Side-chain requirements of a minibinder against a cyanobacterial S9 family peptidase

The surface that the binder covers on this S9 family peptidase from Cyanophyceae is built from β-strands and adjoining loops. It presents aromatic and aliphatic side chains alongside several threonines and charged residues of both signs. The binder is a helical miniprotein of 74 residues, and each of its mutants is made from, and compared with, the running best. All structures and outcomes are computed rather than measured, and reflect how a prediction rates each variant's interface.

Target sequence: MKSRSRLQSALSRVSIALGICCFTVFPAQSQTVSSKSNQPLLLAQAIPNYCRKSESTFLTMETKSYWVSICGGDNPNSYVGVSKKDRRQSIRVPLKDFDPRGNYFYAVNKDVEYILAKTPKGNFLTVTRGTRELLREPVLKGW

Starting binder: NFLEALVRLPDDSFKLMLRIALLTKDTAKERLAFVRKVRAEPGKTEEQKKIVEFLEEDVKERVKEEEAEEAAQQ

The first mutant, F54Y, adds a hydroxyl to Phe54 in binder helix 4, which has no assignable contacts because the starting design cannot be placed reliably on the target. It scores about level with the start. Its placement is just as uncertain, and the start remains the running best.

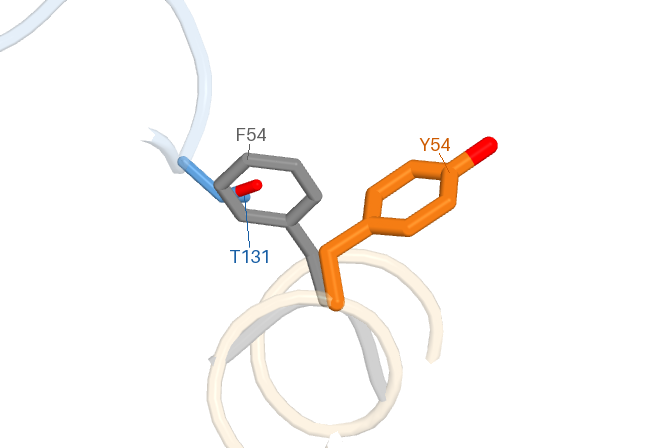
F54Y near target Thr131, with the old binder laid onto the new pose, the old side chain gray, the new one orange and the target blue. In every panel, a dashed line is a polar contact in that particular model; the description keeps to bonds found in a majority of the models.

S13K/R19W replaces Ser13 and Arg19 in binder helix 2, likewise without defined partners. This mutant scores far above the start and becomes the running best. In a now credible pose, binder Lys13 forms a salt bridge with target Asp97 and a hydrogen bond to Tyr104, while binder Trp19 lies against target Ile115, Thr128, Thr131, Arg132 and Glu133. A charge pair and a broad ring plausibly anchor the helix together, though their contributions cannot be separated.

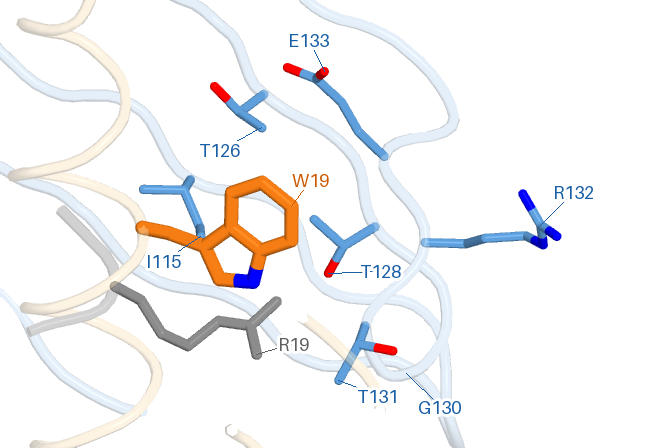
R19W among target Ile115, Thr128, Thr131, Arg132 and Glu133.

L16Q/L23K alters two leucines of helix 2: Leu16 rests on target Tyr104, Tyr106 and Ile115, and Leu23 on target Thr119, Phe124 and Arg136. The pair scores far below the running best, and no reliable pose remains. Polar groups probably suit these largely nonpolar patches poorly, and the lysine would also bring positive charge toward target Arg136.

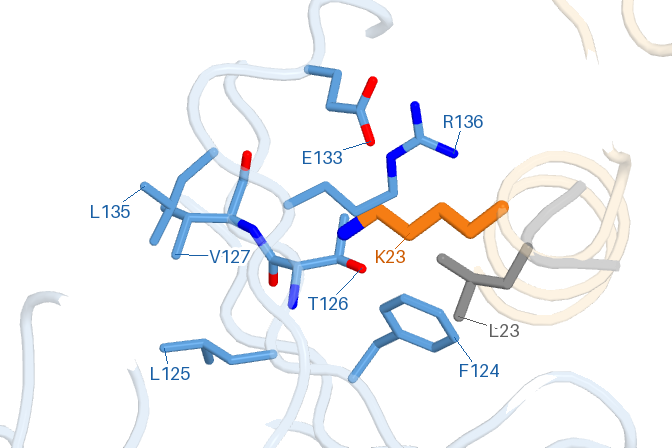
L23K laid onto the earlier pose, near target Phe124, Thr126 and Arg136.

R31D reverses the charge of Arg31 in binder helix 3, which pairs with target Glu133 but also lies near the like-charged Arg136. It scores far below the running best. Binder Asp31 finds no stable partner, and binder Arg62 now approaches target Arg136. The lost salt bridge seems to outweigh any relief from repulsion.

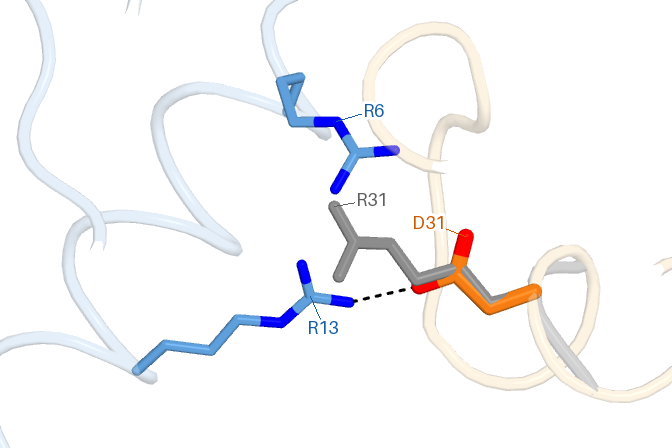
R31D with target Arg6 and Arg13, the old binder laid onto the new pose.

In D26P/L55H, the binder residues replaced are Asp26, which reaches from a loop to pair with target Lys121, and Leu55 of helix 4, which contacts target Thr131. The result scores far below the running best. The binder can no longer be placed with confidence, which could reflect the missing charge, a loop constrained by proline or the more polar histidine.

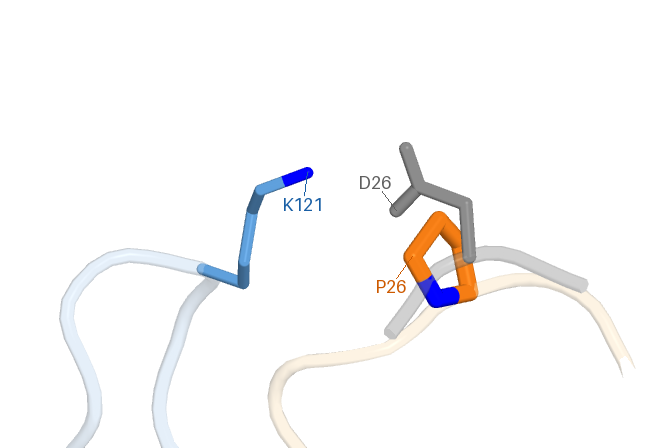
D26P laid onto the earlier pose, beside target Lys121.

K15E changes Lys15 of binder helix 2, the salt-bridge partner of target Glu113. This mutation scores far below the running best and leaves the pose undetermined. The likely cause is that two carboxylates would face each other where opposite charges had met.

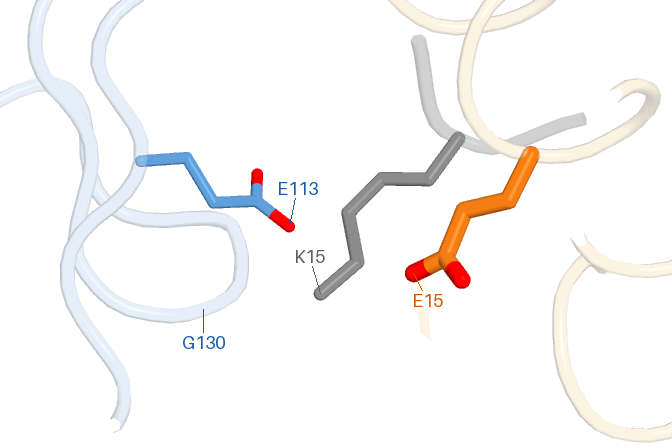
K15E with target Glu113 and Gly130.

L16I substitutes an isomer for binder Leu16, which touches target Tyr104, Tyr106 and Ile115. The mutant scores far below the running best. Isoleucine keeps both tyrosine contacts but loses Ile115, suggesting that shape matters here as well as hydrophobicity: leucine branches farther from the backbone and can span all three.

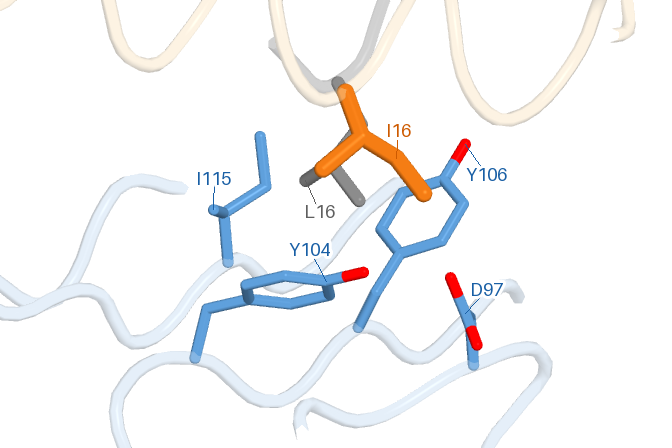
L16I among target Asp97, Tyr104, Tyr106 and Ile115.

F54S removes the ring of binder Phe54, which in the running best lies against target Thr131. It scores above that design and is carried forward. Serine still meets Thr131, so the contacts do not explain the gain, although a small polar residue may sit more easily beside this loop.

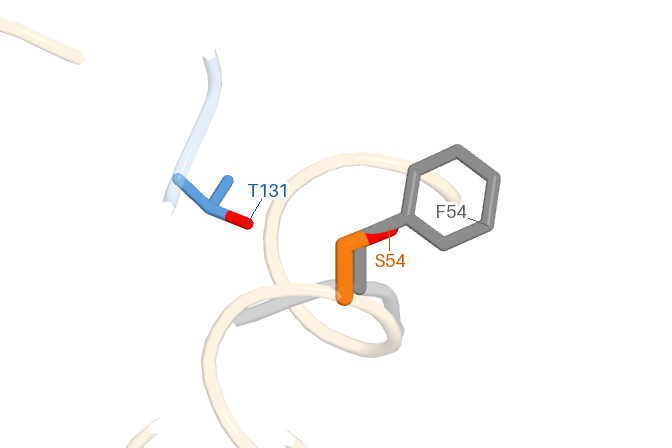
F54S beside target Thr131.

K15Y/D26Y puts tyrosines in place of binder Lys15 and Asp26, which form salt bridges with target Glu113 and Lys121, respectively. Together they score below the running best. Binder Tyr15 hydrogen-bonds to target Glu113, Thr128 and the Gly130 backbone, and binder Tyr26 leans on target Lys121. These neutral contacts apparently fail to make up for the charge pairs.

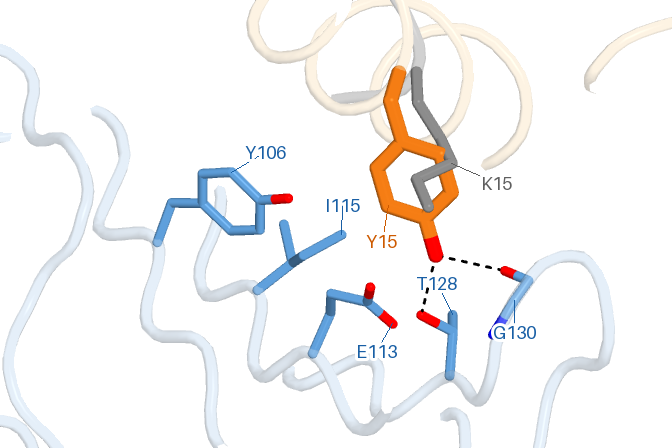
K15Y with target Tyr106, Glu113, Ile115, Thr128 and Gly130.

L16V/I51S shortens binder Leu16, seated on the target's two tyrosines and Ile115, and Ile51 of helix 4, which only grazes target Thr131. The mutant scores far below the running best. Val16 misses target Ile115, Ser51 stays marginal, and the binder shifts, its Thr24 backbone bonding to target Lys121 and its Asp58 settling against target Thr131. The resemblance to L16I points to the β-branched valine, although the serine may contribute.

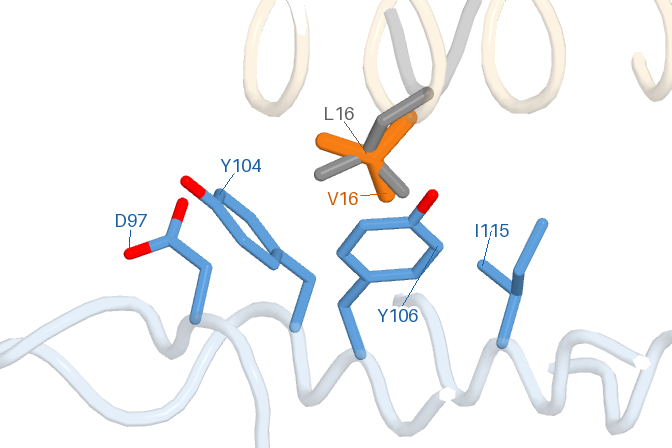
L16V among target Asp97, Tyr104, Tyr106 and Ile115.

L16W places a much larger side chain where binder Leu16 meets that same cluster. It scores far below the running best. Tryptophan touches target Asp97 and both tyrosines but not Ile115, and the pose moves. Binder Lys13 loses its hydrogen bond to target Tyr104, and binder Leu23 trades target Phe124 for Thr126. The ring seems to displace the helix, at a cost that new bonds from the binder backbone to target Lys121 and Arg136 do not repay.

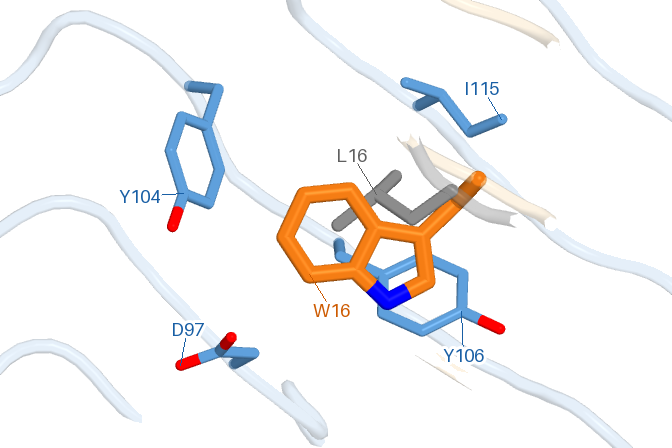
L16W with target Asp97, Tyr104, Tyr106 and Ile115, the old binder laid onto the new pose.

D12L removes the charge of Asp12 in binder helix 2, which lies against target Lys96 in a salt bridge. It scores about the same as the running best and is not kept. Leucine contacts target Lys96 and Tyr106, so added nonpolar contact may roughly offset the lost pairing.

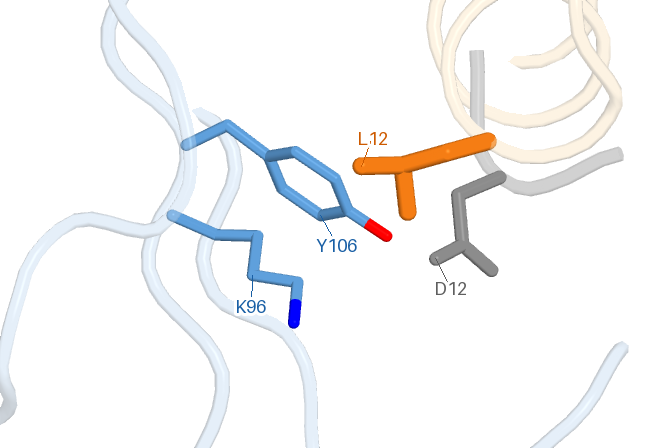
D12L with target Lys96 and Tyr106.

K25W/D58Q changes binder Lys25, a loop residue that brushes target Arg136, and Asp58 of helix 4, which hydrogen-bonds to target Thr131. This combination scores far below the running best. Trp25 only skims target Lys121, and Gln58 hardly reaches Thr131. The shifted binder also loses the bond from its Lys13 to target Tyr104 and the contact of its Leu55 with Thr131, so the damage appears to spread beyond the mutated sites.

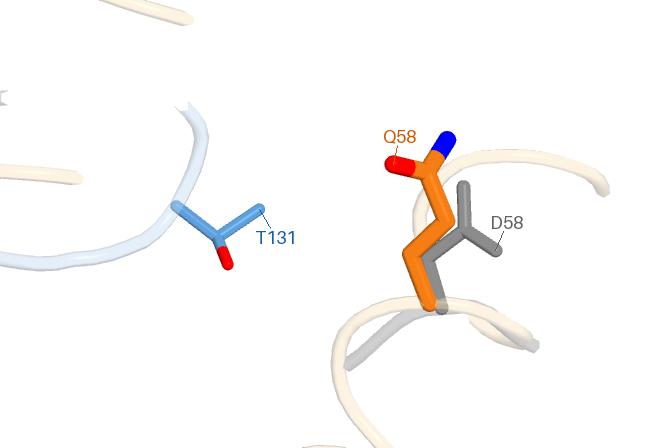
D58Q near target Thr131, with the old binder laid onto the new pose.

D12A/D58L replaces two binder aspartates, the partners of target Lys96 and Thr131, respectively. It scores far below the running best, with no dependable pose. Since D12L is tolerated and both mutants lacking Asp58 fare badly, the lost hydrogen bond to Thr131 is the likelier cause, though no mutant isolates it.

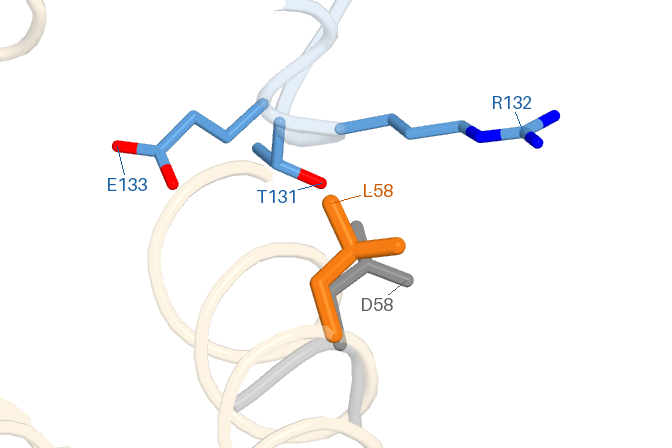
D58L laid onto the earlier pose, near target Thr131, Arg132 and Glu133.

L23G removes the side chain of binder Leu23 from target Thr119, Phe124 and Arg136. The mutant scores below the running best. The pose shifts, and glycine offers only a backbone hydrogen bond to Arg136. Lost packing probably accounts for the decline, perhaps together with glycine's tendency to loosen a helix.

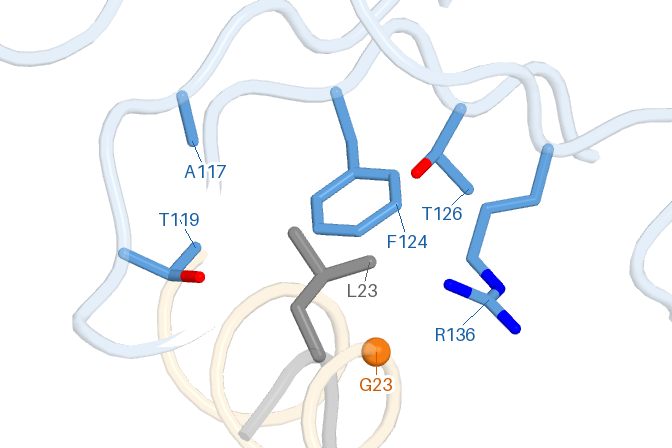
L23G with target Ala117, Thr119, Phe124, Thr126 and Arg136.

I51W enlarges binder Ile51, which makes only glancing contact with target Thr131. It scores above the running best and takes its place. Tryptophan rests against Thr131, and the pose adjusts so that binder Ile20 meets target Ile115 and binder Asp58 presses on Thr131. Binder Asp12 loses its packing against target Lys96, and binder Lys15 its salt bridge with target Glu113, but the closer fit elsewhere seems to outweigh both.

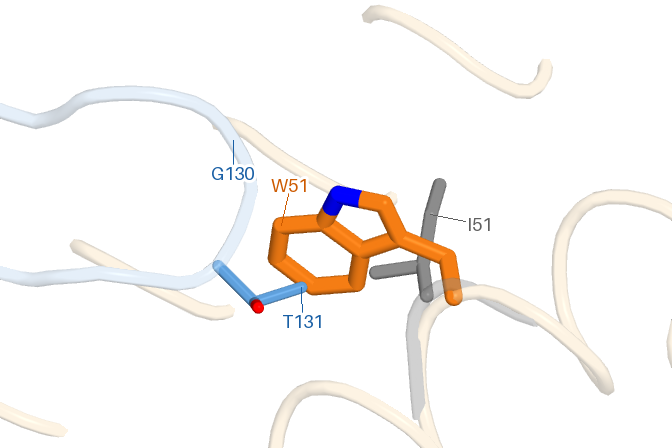
I51W beside target Gly130 and Thr131.

The best design overall is therefore S13K/R19W/I51W/F54S, which scores far above the start and has a confidently predicted interface.

Final binder: NFLEALVRLPDDKFKLMLWIALLTKDTAKERLAFVRKVRAEPGKTEEQKKWVESLEEDVKERVKEEEAEEAAQQ

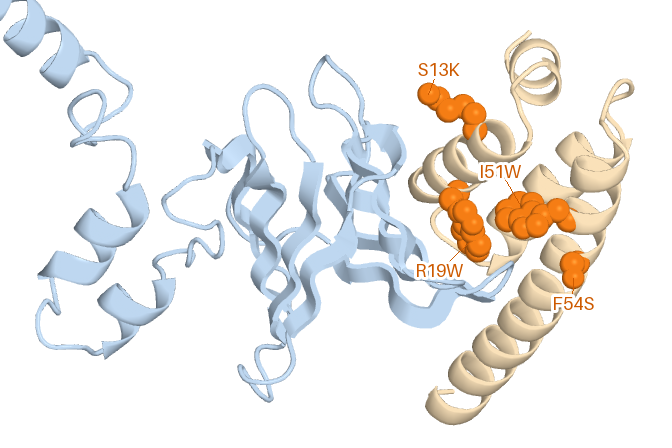
The final complex, with the target pale blue, the binder pale orange and the side chains that differ from the start as orange spheres.

The predictions favor a binder that lays a nonpolar helical face across the target's strands. Position 16 is best served by leucine, which spans target Tyr104, Tyr106 and Ile115. Binder Met17 and Ile20 extend this patch, Trp19 covers the stretch from target Ile115 to Glu133, and Leu23 fills the space by target Phe124. Around target Thr131, the preferred arrangement on helix 4 is a large aromatic at 51, a small serine at 54, leucine at 55 and a hydrogen-bonding aspartate at 58, although the evidence for the latter two comes from paired mutations.

Complementary charges are favored around this core, with binder Lys13 facing target Asp97 and binder Asp26 facing target Lys121, whereas position 12 accepts either aspartate or leucine. Binder positions 15 and 31 do best as basic residues among those tried, even though neither retains its salt bridge in the final model. For predicted binding, the changes to avoid are acids at those two positions, β-branched or oversized residues at 16, loss of the side chain at 23, and polar replacement of Leu16 and Leu23 together.